Refining a minibinder against a Cellulosilyticum DUF3783 protein

The starting design is a 63-residue, four-helix minibinder that lies across a strand and the neighbouring helices of its target, a DUF3783 domain-containing protein from Cellulosilyticum. Nothing here has been made or measured; all structures and binding outcomes are computed.

Target sequence: MSFEKMKTVSDQEVIHERSCMMLYYFTQAELKQIQMVARMAGVGDQIILGMEHGECTLQAILDNQLTSSTDACLKQKAIIFNNISSTRISAFIEGLKKFRMNRPLIAVVTETSIKWTLKELLLHLNEEHHAVKNNQFNEH

Starting design: ESPTERMVRLFREDPERAVRIVHRVGKHFILGNFAIDILEELSPEEQDEMLRLLREERRRAAQ

A binder loop sets Phe29 against target Ala107, Trp116, His124 and Leu125. In binder helix 3, Asn33 hydrogen-bonds to the backbone of target Ile106, while Asp37 and Glu40 form salt bridges with target Arg103. Binder Pro3, Val25 and Phe34 gather around target Phe137. Each step alters the best binder so far, called the reference.

Step 1. The predicted verdict on Arg6Gln is that it is inconsequential. In helix 1, arginine hydrogen-bonds to target Asn135 and pairs with Glu139, whereas glutamine only grazes target Phe137. Those polar links appear dispensable, but the reference stays unchanged.

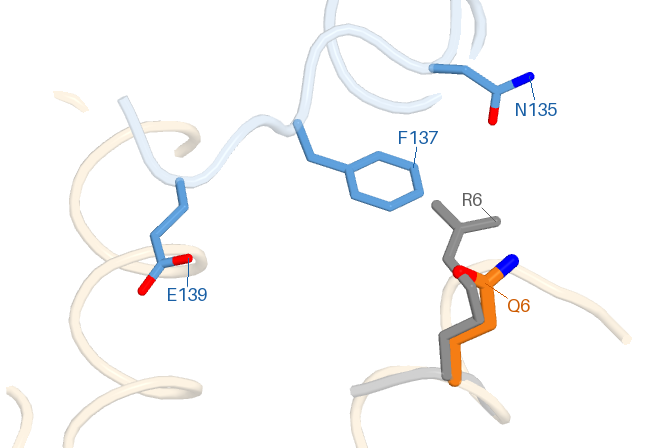
Arg6Gln, with the old side chain gray, the new one orange, and target Asn135, Phe137 and Glu139 blue. The close-ups each come from a single predicted structure, whose polar contacts are dashed; the text goes by what most predictions agree on, which may be fewer bonds.

Step 2. Gly32Ser is expected to make the binder superior to the reference. This loop position only brushes target Glu128 before and after, but the binder shifts, bringing its His28 against target His124 and its Phe29 against target Leu121. Serine, being less flexible than glycine, may steady the loop. The variant becomes the reference.

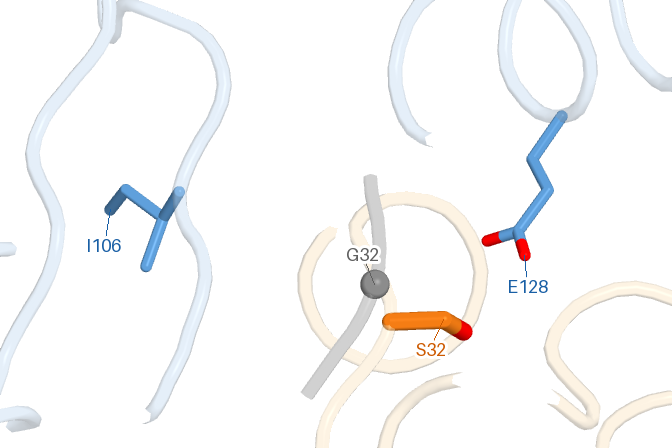
Gly32Ser beside target Ile106 and Glu128.

Step 3. The computed effect of Val25Leu, Asn33Thr and Asp48Ala on binding is negative. As the binder shifts, its residue 33 leaves target Arg103, Leu105 and Ile106 for His129. Binder Leu25, in helix 2, meets target Phe137 more loosely than valine, while position 48 in helix 4 remains peripheral. The step cannot apportion blame, and all three are dropped.

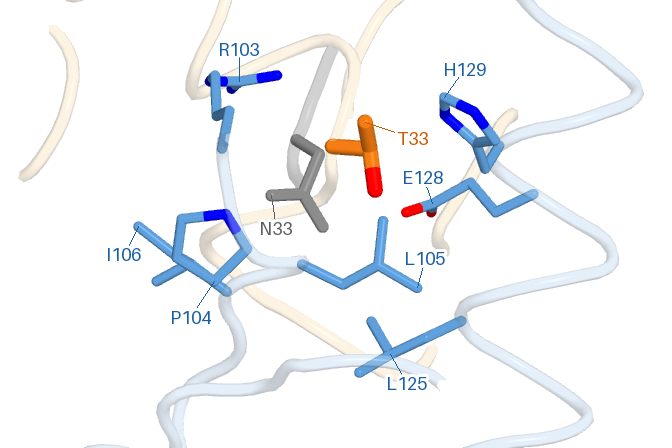
Asn33Thr with target Arg103, Leu105, Ile106 and His129.

Step 4. Against the target, the Phe29Ser form is predicted to perform far worse than the reference. The ring lies among target Ala107, Trp116, Leu121, His124, Leu125 and Glu128, a largely hydrophobic patch. The variant cannot be placed reliably, leaving no new contacts to interpret, and is set aside.

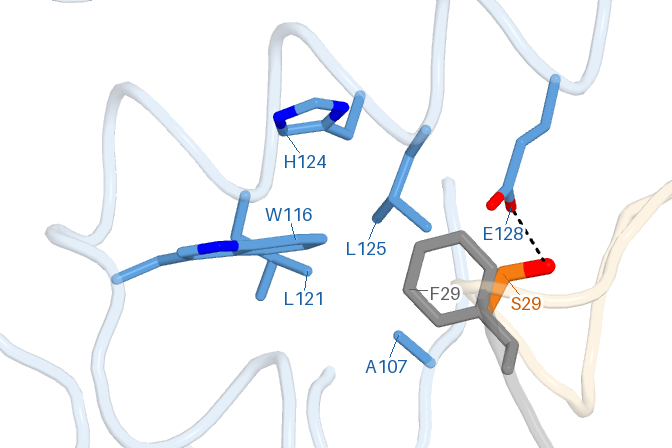
Phe29Ser with target Ala107, Trp116, Leu121 and Leu125.

Step 5. Phe29Ser with Glu40Met is predicted to be detrimental. Serine only skims the ring's former site. Methionine trades the salt bridge to target Arg103 for packing against Ile93 and Lys97, and the binder moves, loosening the hold of its Asn33 on target Arg103 and Ile106. The new packing apparently falls short of the losses, and neither substitution is kept.

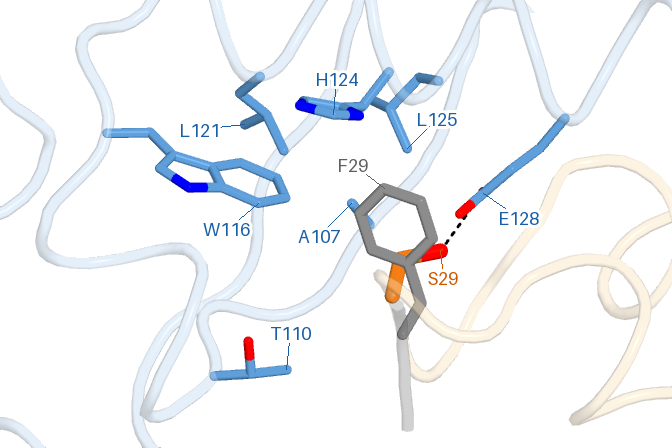
Phe29Ser near target Ala107, Thr110, Trp116 and Leu125.

Step 6. In modelled binding, Asn33Thr alone makes the binder inferior to the reference. Threonine still touches target Leu105, but the hydrogen bonds to target Arg103 and the Ile106 backbone disappear as the binder shifts. A short, branched side chain probably fits this strand edge less well than asparagine's amide. Asn33 stays.

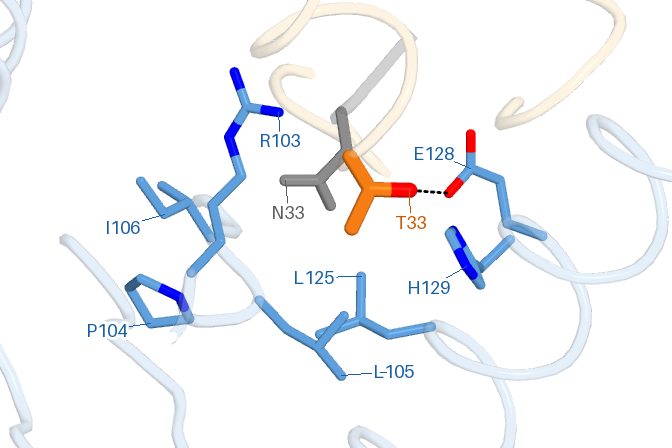
Asn33Thr beside target Arg103, Leu105, Ile106 and Glu128.

Step 7. The predicted effect of Asn33Gln on binding is strongly negative. Glutamine keeps the amide but adds a methylene group, and no dependable placement emerges. Asparagine's reach to the target backbone may therefore matter as much as its chemistry. The reference stands.

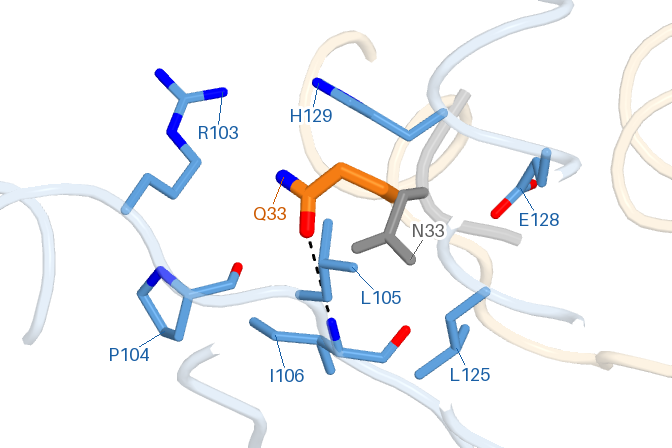
Asn33Gln with target Arg103, Pro104, Leu105 and Ile106.

Step 8. The form carrying Arg6Gln, Gly26Ser and His28Gly is expected to bind better than the reference. In helix 2, binder Ser26 gains a hydrogen bond to target Glu128, which glycine only grazes. Binder Gln6 loses the bond to target Asn135, and binder Gly28 gives up packing on target Trp116 and His124. The binder resettles, and its Lys27 pairs with target Glu127. The new polar links may outweigh the losses, though no single substitution can be credited. All three enter the reference.

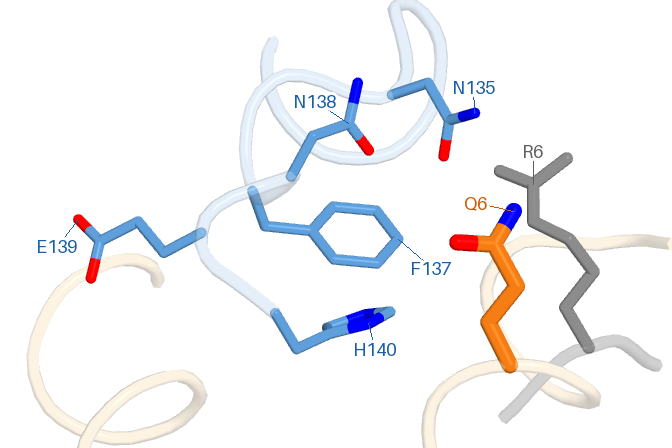
Arg6Gln with target Asn135, Phe137, Asn138 and His140.

Step 9. The computed verdict on Asn33Thr with Glu40Met is unfavorable. Threonine bonds to the backbone of target Ile106 but loses asparagine's bonds to Arg103 and Pro104. Methionine exchanges salt bridges with target Lys97 and Arg103 for packing on Ser90, Ile93 and Glu94. Binder Phe29 also leaves target Ala107, Leu121 and Leu125, so the cost may be spread widely. The pair is discarded.

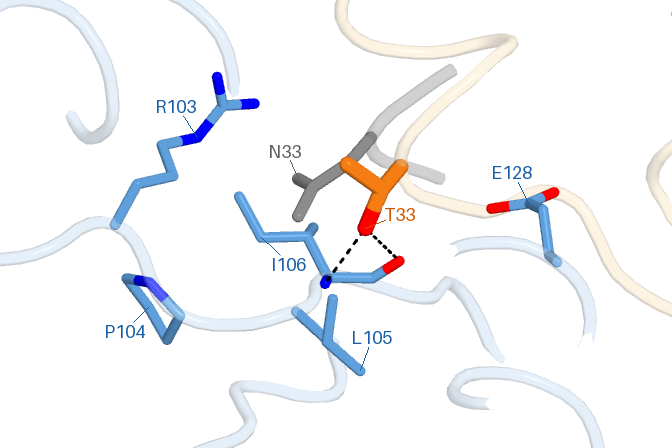
Asn33Thr near target Arg103, Pro104, Ile106 and Glu128.

Step 10. Together, Val25Leu, Lys27Gly and Phe29Ser make the binder far inferior to the reference in predicted binding. Leucine keeps contact with target Phe137, but glycine forfeits the salt bridge to target Glu127, and serine replaces the ring's packing with a hydrogen bond to the backbone of target Val108. Removing neighbouring loop anchors at once may be too costly. None is retained.

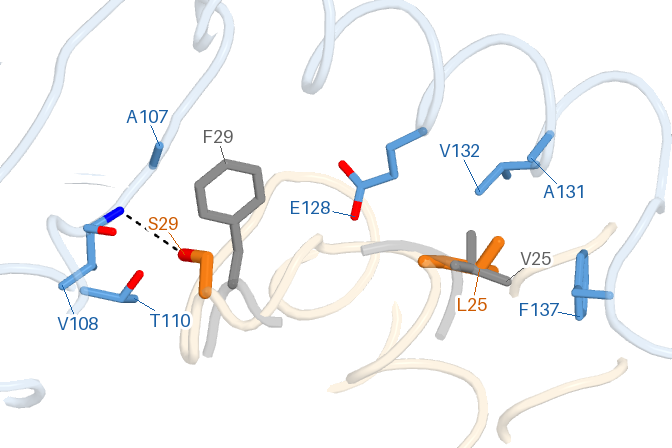
Phe29Ser and Val25Leu with target Ala107, Val108, Val132 and Phe137.

Step 11. The modelled effect of Phe29Gln, Ile36Gln and Asp48Asn on binding is strongly negative. Of the ring's target partners, binder Gln29 keeps only Trp116. In helix 3, Gln36 loses target Ile93 but bonds to the target backbone at Pro104 and Ile106, while binder Asn48 bonds to target Thr87. The added hydrogen bonds seemingly fail to repay the lost hydrophobic packing, and the reference is unchanged.

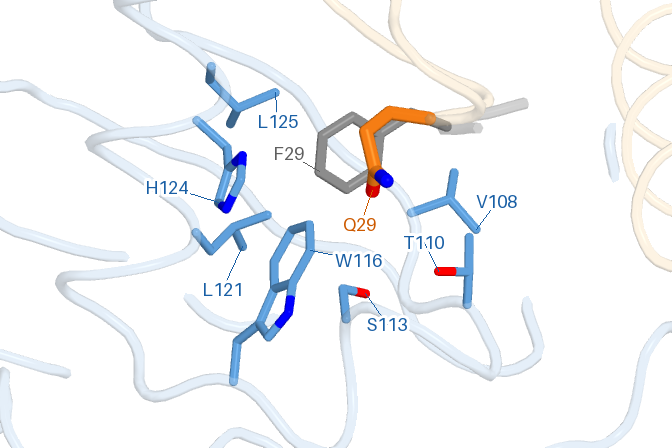
Phe29Gln among target Trp116, Leu121, His124 and Leu125.

Step 12. The Val25Leu form is predicted to perform far worse than the reference. Valine rests on target Phe137, whereas leucine only brushes Glu128, Ala131 and Val132, and binder Ser26 loses its bond to target Glu128. The larger side chain may seat helix 2 poorly in this particular sequence. It is not adopted.

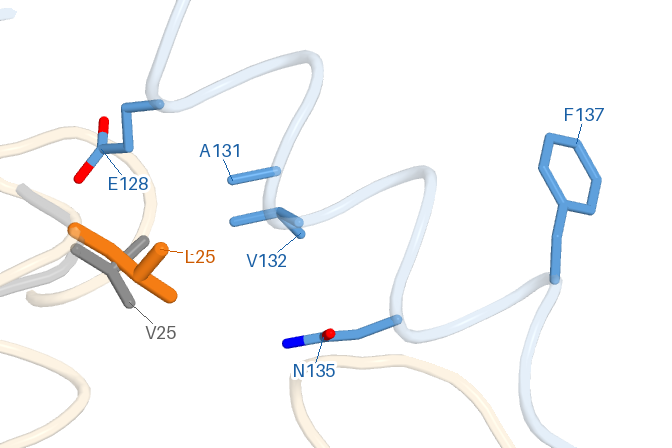
Val25Leu with target Glu128, Ala131, Val132 and Phe137.

Step 13. The predicted verdict on Phe29Ser with Arg58Ala is beneficial. Serine surrenders the ring's packing for light contact with target Val108 and Thr110, and alanine, in helix 4, loses the salt bridge to target Glu13 and packing on Thr110. Binder Gln6 gains a bond to target Asn135, but the contacts do not explain the improvement. Given steps 4, 5 and 10, serine's effect seems to depend on the surrounding sequence. Both substitutions join the reference.

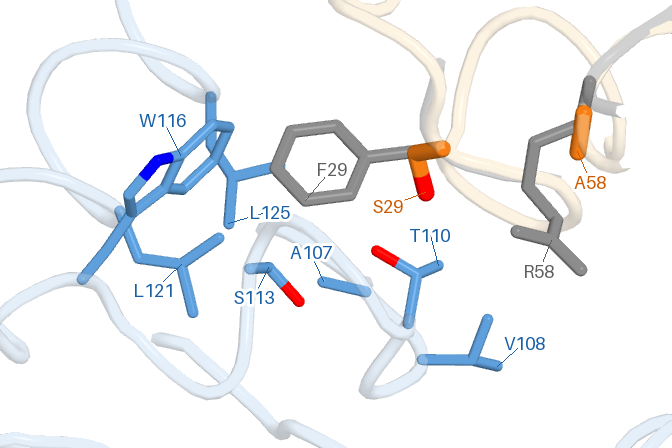
Phe29Ser and Arg58Ala with target Val108, Thr110, Trp116 and Leu125.

Step 14. Thr4Val with Asn33Thr is expected to leave the binder far inferior to the reference. Position 4, in helix 1, has no lasting target contact in either form. Binder Thr33 loses the bonds to target Arg103 and Pro104 and the packing on Ile106, and the binder shifts. This echoes step 6, although valine may also contribute. Both are dropped.

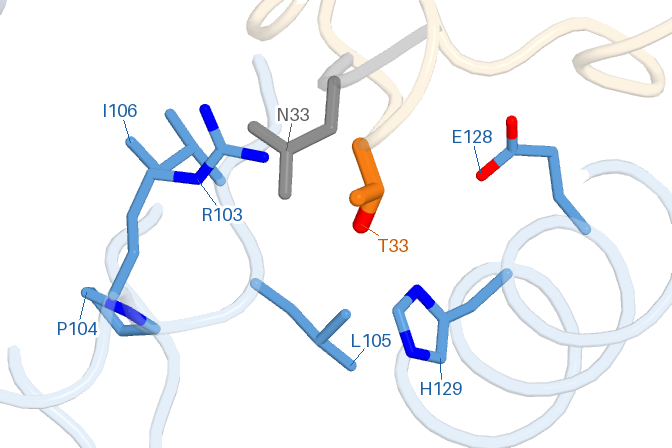
Asn33Thr with target Arg103, Pro104, Leu105 and His129.

Step 15. The computed effect of Val25Leu with Glu40Met on binding is strongly positive. Binder Glu40 pairs with target Lys97 and Arg103 but sits near the like charge of Glu94; methionine gives up both attraction and repulsion to pack on target Ile93. Leucine swaps valine's packing on target Glu128 and Phe137 for lighter, wider contact. The binder's loop also gains backbone hydrogen bonds, from Gly28 to target Thr112 and from Ser29 to target Thr110. Each substitution appears in earlier losing variants, so the benefit may depend on their pairing or on the remodelled loop. Both are carried forward.

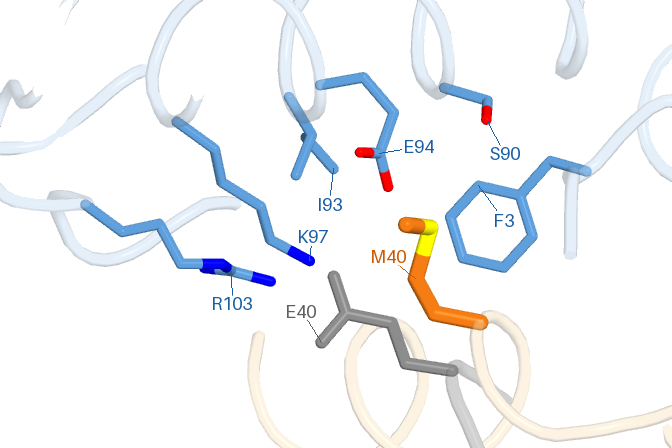
Glu40Met among target Ile93, Glu94, Lys97 and Arg103.

Step 16. The form with Lys27His and Asp37Asn is predicted to perform far worse than the reference. Binder Lys27 packs on target Trp116 and His124 and pairs with Glu127, while binder Asp37 pairs with target Arg103. Losing both charges is a plausible cause, but the variant's placement is too uncertain to show it. Neither is kept.

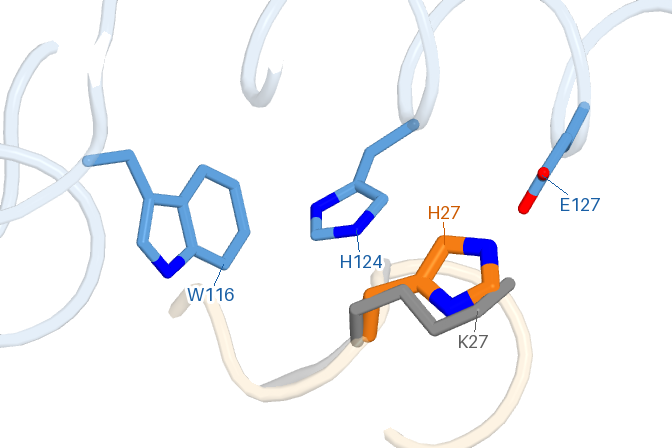
Lys27His, laid onto the earlier design's pose, with target Trp116, His124 and Glu127.

Step 17. The modelled verdict on Ser26Leu is strongly detrimental. Serine only lightly touches target Trp116 and Glu128 in the reference, and the leucine variant has no reliable placement. There may be too little room here for a bulky side chain. Ser26 stays.

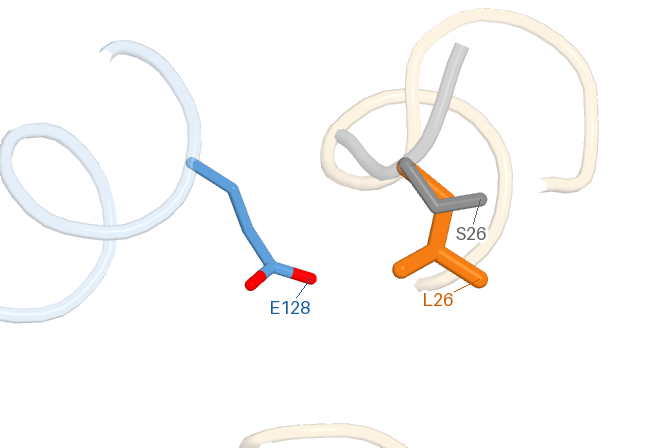
Ser26Leu beside target Glu128.

The best design is therefore that of step 15, predicted to bind far better than the start, with a confidently modelled interface. It carries Arg6Gln, Val25Leu, Gly26Ser, His28Gly, Phe29Ser, Gly32Ser, Glu40Met and Arg58Ala.

Final design: ESPTEQMVRLFREDPERAVRIVHRLSKGSILSNFAIDILMELSPEEQDEMLRLLREEARRAAQ

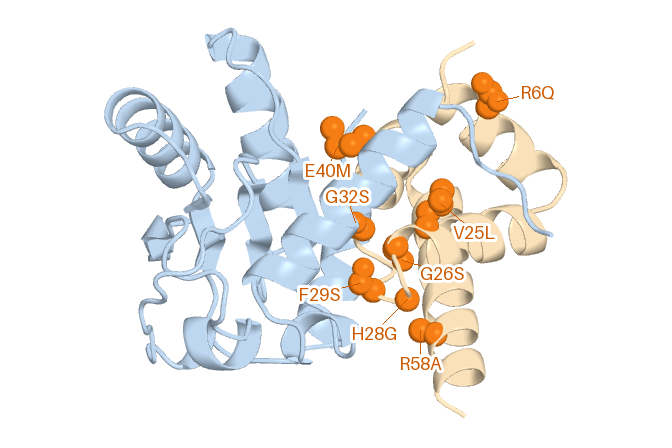
The final complex, with the target pale blue, the binder pale orange and the side chains that differ from the start as orange spheres.

For this target, the predictions favor a binder that follows its exposed strand, with backbone hydrogen bonds from binder Leu31 to target Val108 and from binder Asn33 to target Ile106. Asparagine at 33 is the clearest preference. Small residues at binder positions 26, 28, 29 and 32 accompany a close fit of the loop. Around it, binder Lys27 and Asp37 complement the charges of target Glu127 and Arg103. Nonpolar side chains complete the interface, with binder Pro3, Ile21 and Phe34 on target Phe137 and binder Met40 on target Ile93.

The predictions disfavor threonine or glutamine at binder position 33, leucine at 26, and removing the charges at 27 and 37 together. Ser29, Leu25 and Met40 are favored only in particular combinations, so they are best judged with their partners in place.